# Tuning a nanobody against a 2Fe-2S ferredoxin

The target was a 2Fe-2S ferredoxin from Alphaproteobacteria.

Target sequence: MPKTFRCHLFWCGHDREDQEKPSCARRGSPDIGKQLKQEMRDRGLRNEVAVTKSGCLGQCSVGPAMIVYPEGTWYKVENMEDAREILDCHLENGNVVDRLVIRD

Starting nanobody: QVQLVETGGGLVQPGGSLRLSCTASGFTFDNDWLNWVRQAPGKGLEWLSGILVEYDAAYYVDSVKGRFTISRDNAKNTLYLQMNSLQPDDTAVYFCARAPGLVGRNVDRFKYWGQGTQVTVSS

Folding the sequences together gives this model.
Amino acid sequence: MPKTFRCHLFWCGHDREDQEKPSCARRGSPDIGKQLKQEMRDRGLRNEVAVTKSGCLGQCSVGPAMIVYPEGTWYKVENMEDAREILDCHLENGNVVDRLVIRD
Amino acid sequence: QVQLVETGGGLVQPGGSLRLSCTASGFTFDNDWLNWVRQAPGKGLEWLSGILVEYDAAYYVDSVKGRFTISRDNAKNTLYLQMNSLQPDDTAVYFCARAPGLVGRNVDRFKYWGQGTQVTVSS
């Protein structure tokens, strides 16, 4: 039986070997993703919410990107203030954070 | 080529159960986003549930949580939807659908669709 979550945030840990192109790992995404996971667990959300490191999400050129499932919402997350707003609004309460959404 | 074929639809009374199957050919369930979607008479497409195969993680719309269960059998290359406590509002054509990318529940971006199977819940 697969695990079931209300929300699942994937953060990109991809680091390109080509140093001329941006990567999520070089923009600090791993530190933000790890701290976001810890703060999610500190709030007691681990049975409803997951935060998972992923490989390349296909948005590395946009900068530090995260996607929230099942909605499929892409966020640009540059610092912990951004991450905490996603945690407070989307992961805890189900509300999309419009200012951070990456538009297609 | 890639094909999805749904089976298991039919007529049931309220409170009844059905298990839908979706058999895939032309690909193996690997890093796919596999989904069930329905279309009730006169309505648009409604995403119900999906499974991210790589992470063995399943997701549901609130209206079916606790009643519907998505699962898969890799040996049979088959996706399932177990539907319990069916009500007349569940009457719809049910589709399985596949997206190779990260599109969430945005059904407009699903690339491969089955032909659908009719589920009718009526007294």

All structures and outcomes here were computed, not measured.

## The CDRs and the target's strands

The first step changed the binder's tryptophan 33 to leucine in CDR1, where the indole had rested against target Tyr69. The predicted outcome was a large gain of affinity, and this variant became the parent, the design on which further swaps were made. Leu33 still met Tyr69. In CDR2, Ala57 and Tyr59 now reached target Phe5 and Ala58 formed a backbone hydrogen bond with it, although binder Leu102 left Tyr69. The smaller side chain probably let CDR2 settle against the target's N-terminal segment.

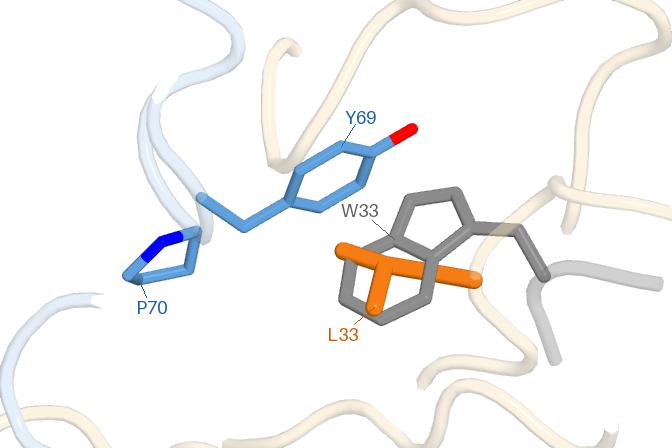
Tryptophan 33 (gray) to leucine (orange), with target Tyr69 and Pro70 in blue. Dashes in these pictures mark polar contacts in a single prediction; the text counts only contacts that most of the models share.

The next step combined leucine 52 to isoleucine and aspartate 56 to glutamine in CDR2 with leucine 102 to phenylalanine in CDR3. On the target, Leu52 had touched Phe10 and Tyr69, Asp56 had met Pro2 and the Lys3 backbone, and Leu102 had lain against Leu57 and Trp74. With these swaps, modelled affinity climbed, and all three were carried forward. Ile52 kept the same partners, while Gln56 kept only the backbone bond. Phe102 added target Ile67 and Tyr69, plus a backbone hydrogen bond to Trp74. Its ring plausibly filled this hydrophobic patch better, though the step could not apportion credit.

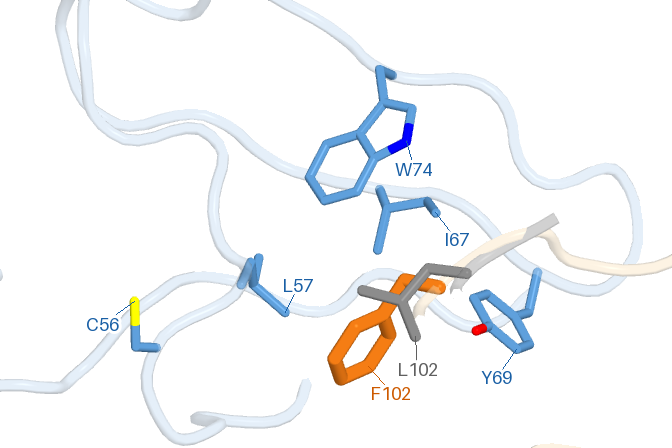
Leucine 102 to phenylalanine, among target Leu57, Ile67, Tyr69 and Trp74.

Then came leucine 33 to tryptophan, glutamine 56 to aspartate and alanine 57 to isoleucine, at positions contacting target Tyr69, Lys3 and Phe5 respectively. Against the parent, this was predicted to be much the weaker binder. Asp56 regained target Pro2, but binder Ala58 traded its bond with Phe5 for one to target Thr4, while binder Tyr59 and Tyr60 let go of Phe5 and Thr4. CDR2 seemed to have shifted, and either bulkier residue could have pushed it.

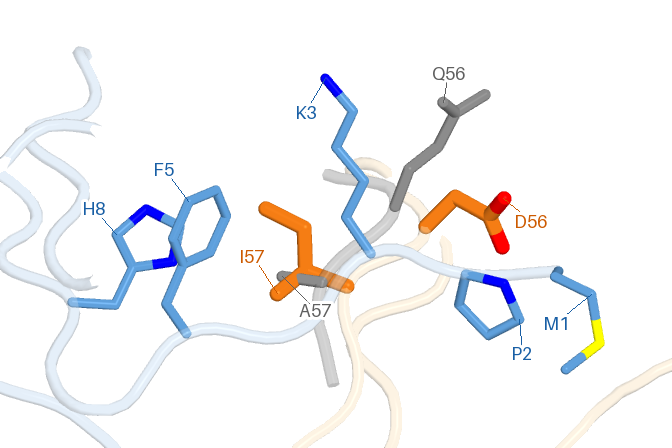
Alanine 57 to isoleucine and glutamine 56 to aspartate, near target Pro2, Lys3, Phe5 and His8.

## CDR3 and the hydrophobic patch

Phenylalanine 102 to leucine, made alone, replaced the ring lying against target Leu57, Ile67, Tyr69 and Trp74. The variant was expected to bind far less tightly than the parent, and no reliable binding pose emerged. This argued that the ring mattered in this parent, presumably for its broad nonpolar surface, even though earlier designs had docked with leucine.

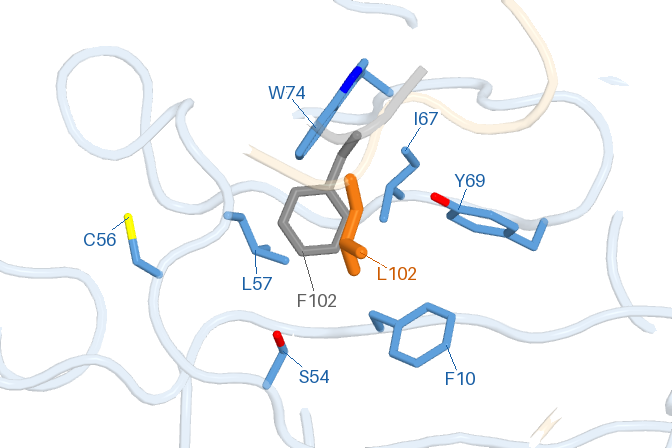
Phenylalanine 102 to leucine, with target Phe10, Leu57, Ile67, Tyr69 and Trp74.

Next door, valine 103 to leucine enlarged a residue that had only grazed target Tyr69, Glu71 and Gly72. The computed result was a large loss of affinity. Leu103 reached target Phe10 and Leu57 and made a backbone hydrogen bond to Tyr69, and binder Arg105 added contacts with target Pro70 and Gly72. However, framework Trp47 came off Pro70, and binder Ala57 and Ala58 lost target Phe5. Accommodating the leucine apparently cost more elsewhere than it gained locally.

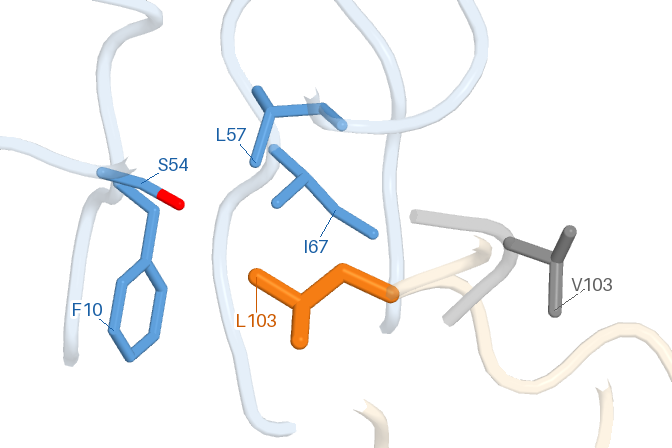
Valine 103 to leucine, with the old binder laid onto the new pose beside target Phe10, Leu57 and Ile67.

## Around CDR1 and CDR2

Isoleucine 52 to leucine was paired with tyrosine 59 to asparagine. Ile52 had touched target Phe10 and Tyr69, while Tyr59 had lain among target Phe5, His8, Tyr69 and Pro70, hydrogen bonding to the histidine. Predicted affinity fell sharply, and the complex could not be placed with confidence. Since Leu52 had made the same contacts as isoleucine earlier, suspicion fell mainly on Asn59, probably too short and polar to replace the ring.

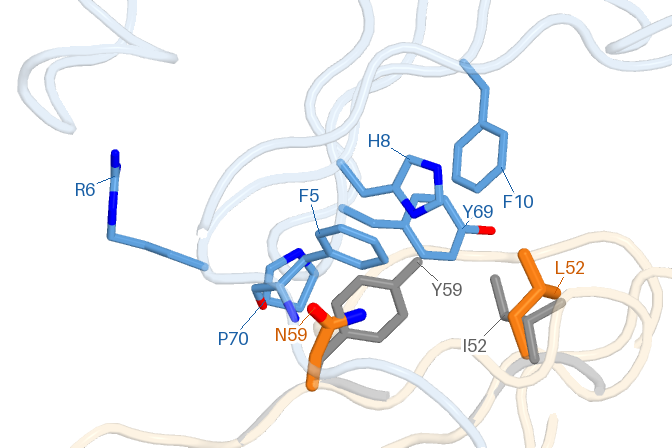
Tyrosine 59 to asparagine and isoleucine 52 to leucine, laid onto the parent's pose near target Phe5, His8, Phe10 and Tyr69.

Asparagine 31 to histidine altered a CDR1 position with no consistent target contact. By prediction, the variant was about as good a binder as the parent, and it was not kept. His31 merely brushed target Tyr69, probably too peripheral to matter.

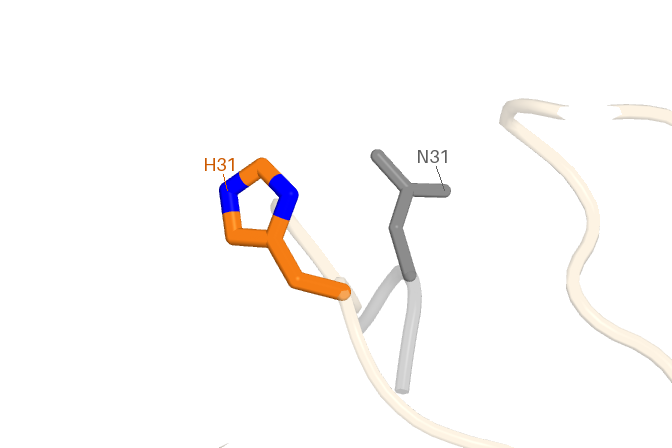
Asparagine 31 to histidine, with no target residue near enough to draw.

Another step joined leucine 33 to tryptophan, alanine 57 to isoleucine and alanine 58 to threonine. Leu33 had touched target Tyr69 and Ala57 target Phe5, while Ala58 had met target Pro2 and paired with the backbone of Lys3 and Phe5. The variant was expected to bind far more weakly, and it gave no trustworthy pose. Adjacent beta-branched residues may have disturbed that pairing, but the tryptophan was also suspect.

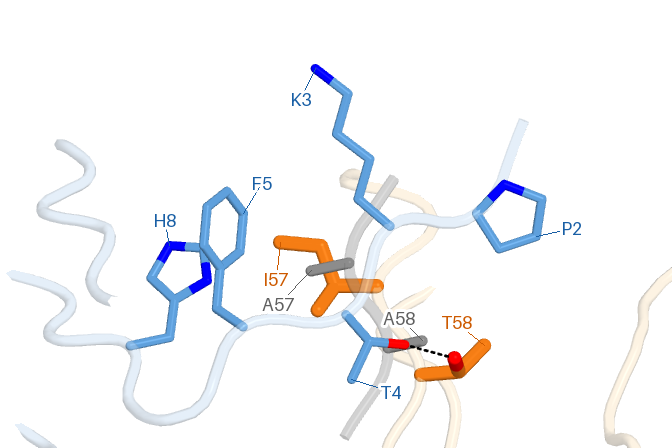
Alanine 58 to threonine and alanine 57 to isoleucine, beside target Pro2, Lys3, Thr4, Phe5 and His8.

Alanine 57 to isoleucine was then made alone, where the methyl group had rested on target Phe5. The prediction was a large loss of affinity. Ile57 touched target Phe5 and His8, and binder Thr69 met target Met1. Once more, binder Ala58 switched its bond from Phe5 to target Thr4, and binder Tyr59 and Tyr60 lost Phe5 and Thr4. Isoleucine thus sufficed for this rearrangement, probably by wedging the paired backbones apart.

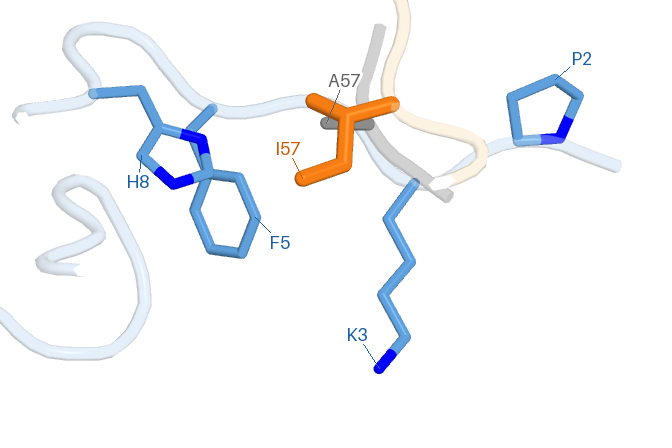
Alanine 57 to isoleucine, with target Pro2, Lys3, Phe5 and His8.

## The surface around target Tyr69 and Pro70

Leucine 33 to alanine, isoleucine 51 to threonine and arginine 105 to tyrosine changed one residue in each CDR. Leu33 had contacted target Tyr69 and Ile51 target Pro2, while Arg105 had lain along target Pro70 and Glu71, bonded backbone to backbone with the proline. Modelled affinity dropped steeply, leaving no dependable pose. Lost nonpolar surface or the missing positive charge near Glu71 might have contributed, but the effects could not be separated.

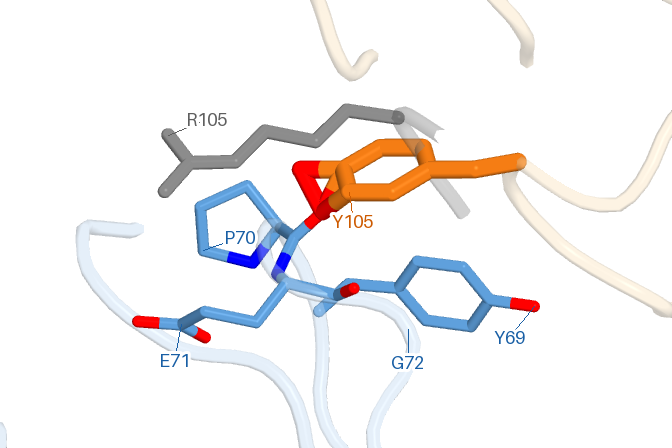
Arginine 105 to tyrosine, beside target Tyr69, Pro70, Glu71 and Gly72.

Glycine 104 to tryptophan changed a CDR3 residue that had skimmed the target from Tyr69 to Gly72. Compared with the parent, it was computed to be a far weaker binder, with no convincing placement. The loop probably lacked room for an indole, or needed a backbone conformation that favors glycine.

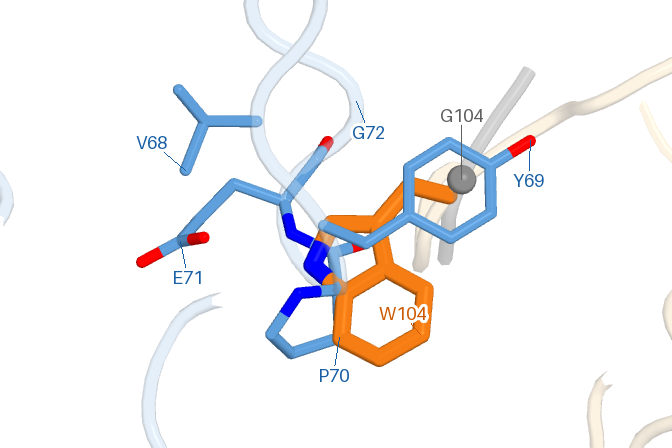
Glycine 104 to tryptophan, laid onto the parent's pose along target Val68 to Gly72.

Leucine 33 to tryptophan, glutamine 56 to aspartate and phenylalanine 102 to leucine restored three starting residues. The outgoing ones had contacted target Tyr69, the Lys3 backbone and the hydrophobic patch, respectively. This variant was predicted to hold the target much less tightly. Leu102 kept target Ile67, Tyr69 and Trp74 but lost Leu57 and the hydrogen bond. Binder Ala57 left target Phe5, binder Arg105 left target Glu71, and the salt bridge from binder Arg109 to target Asp104 disappeared. The outcome agreed with the single swaps at positions 33 and 102.

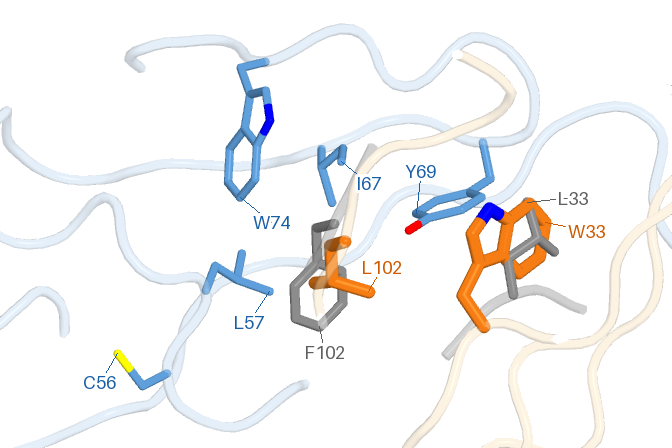
Phenylalanine 102 to leucine and leucine 33 to tryptophan, with target Leu57, Ile67, Tyr69 and Trp74.

## The target's N-terminal segment and the binder's CDR3

Asparagine 31 to histidine returned alongside alanine 58 to leucine. Asn31 had no regular partner, whereas Ala58 had touched target Pro2 and bonded to the Lys3 and Phe5 backbone. The predicted outcome was a gain of affinity, and the pair entered the parent. Leu58 preserved both bonds and spread across target Pro2, Lys3 and Thr4, although binder Ile51 lost Pro2. His31 made no lasting contact and had been neutral alone, so the leucine's extra packing was the likely cause.

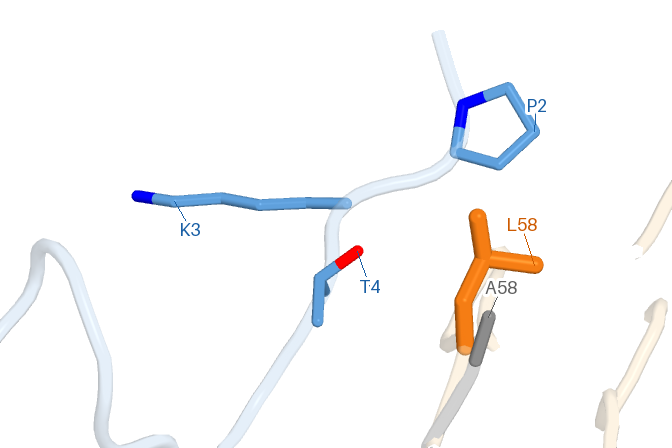
Alanine 58 to leucine, against target Pro2, Lys3 and Thr4.

Leucine 58 to methionine came with valine 103 to phenylalanine and asparagine 106 to tyrosine. In this parent, Leu58 covered target Pro2 to Thr4, Val103 made a backbone hydrogen bond to target Tyr69, and Asn106 lightly met target Glu71 and Gly72. With these swaps, computed affinity plunged, and the pose became uncertain. Two new rings may have crowded CDR3, consistent with the earlier result for Leu103, but methionine's part remained unknown.

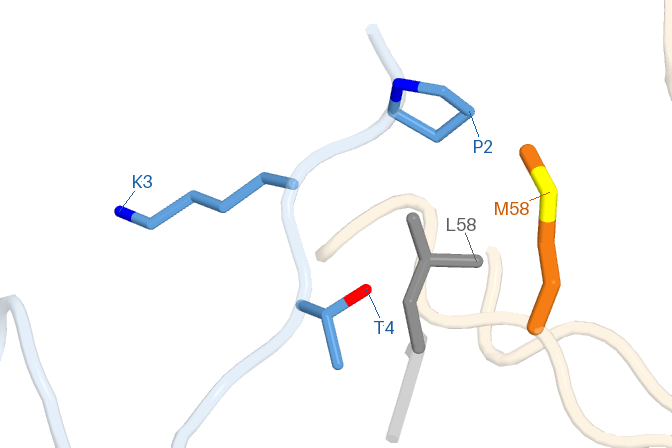
Leucine 58 to methionine, beside target Pro2, Lys3 and Thr4.

Leucine 58 to aspartate and phenylalanine 102 to valine followed. Leu58 had lined the target's N-terminal segment, and Phe102 by now touched target Phe10 as well as Leu57, Ile67, Tyr69 and Trp74. The variant was modelled as much the weaker binder, without a credible pose. A charge at one packing site and a short side chain at the other plausibly undermined both.

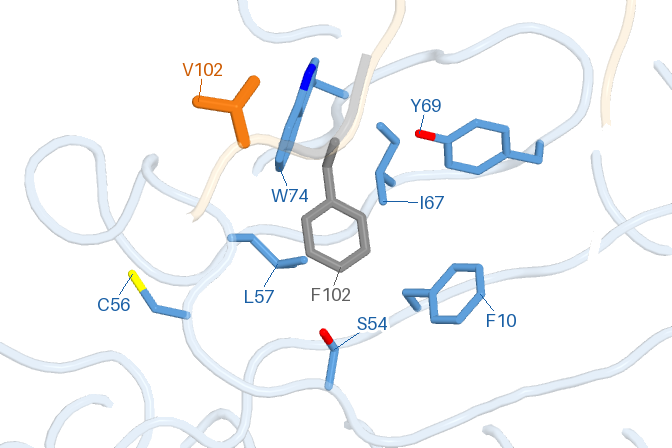
Phenylalanine 102 to valine, among target Phe10, Leu57, Ile67, Tyr69 and Trp74.

Glutamine 56 to glycine was combined with alanine 57 to isoleucine. Gln56 had met target Pro2 and the Lys3 backbone, and Ala57 had touched target Phe5. Binding was expected to be far looser than the parent's. Gly56 lost the backbone bond, and Ile57 again reached target His8. Binder Leu58 lost its bond to Phe5 and its packing against Lys3, and framework Trp47 left target Pro70, though binder Phe102 regained its bond to target Trp74. This resembled the earlier isoleucine wedge, perhaps aggravated by glycine's flexibility.

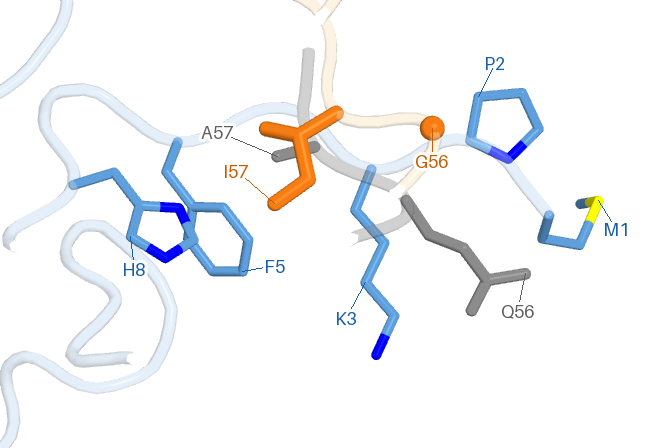
Alanine 57 to isoleucine and glutamine 56 to glycine, near target Pro2, Lys3, Phe5 and His8.

Isoleucine 52 to leucine was paired with glycine 104 to aspartate. Ile52 had rested on target Phe10 and Tyr69, and Gly104 had made a backbone hydrogen bond to that tyrosine. The prediction was a large loss of affinity, with no well-defined complex. Aspartate was the likelier culprit, since it added a side chain where tryptophan had fared badly and could have brought negative charge near target Glu71.

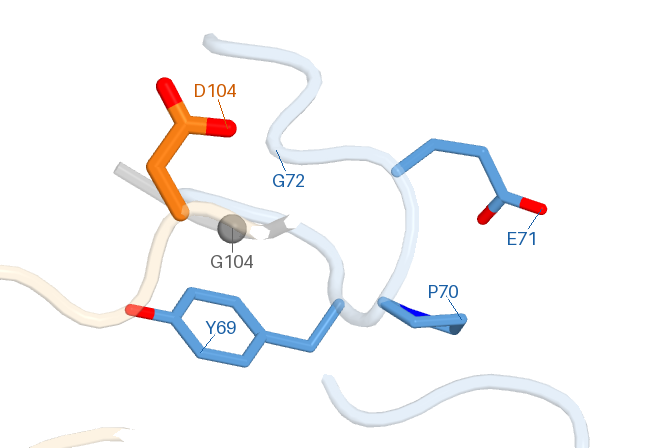
Glycine 104 to aspartate, laid onto the parent's pose beside target Tyr69, Pro70, Glu71 and Gly72.

## The whole interface

The best design overall carried His31, Leu33, Ile52, Gln56, Leu58 and Phe102. It had a confidently modelled interface and was predicted to bind far better than the starting nanobody.

Final sequence: QVQLVETGGGLVQPGGSLRLSCTASGFTFDHDLLNWVRQAPGKGLEWLSGIIVEYQALYYVDSVKGRFTISRDNAKNTLYLQMNSLQPDDTAVYFCARAPGFVGRNVDRFKYWGQGTQVTVSS

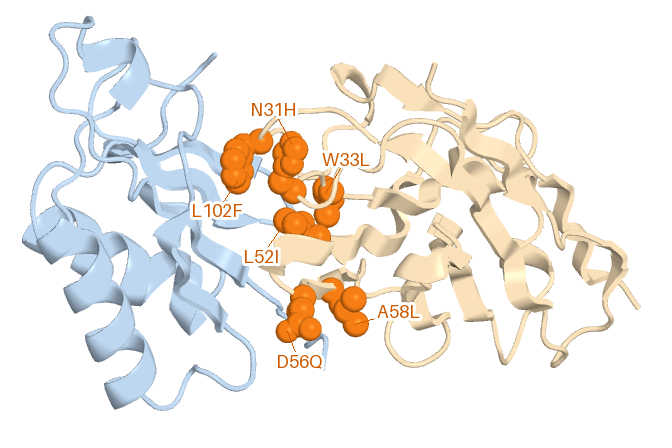
The final complex, with the target pale blue, the binder pale orange and the side chains that differ from the start as orange spheres.

The predictions favored a CDR2 that paired its backbone with target Lys3 and Phe5, using a small alanine at binder position 57, leucine at 58 and a hydrogen-bonding aromatic at 59. They preferred leucine over tryptophan at binder position 33, against target Tyr69, and phenylalanine over smaller aliphatics at 102, on the hydrophobic patch. Binder Ile52 and Tyr55 covered target Phe10, binder Trp47 and Arg105 met target Pro70, and binder Arg109 paired with target Asp104, although none of these was tested alone.

The clearest thing to avoid was added bulk at binder Ala57, Val103 or Gly104. Variants with short polar residues at 58 or 59 also fared badly, though always in company with other swaps. Wherever new side-chain contacts came at the expense of the backbone bond to target Phe5, predicted affinity fell.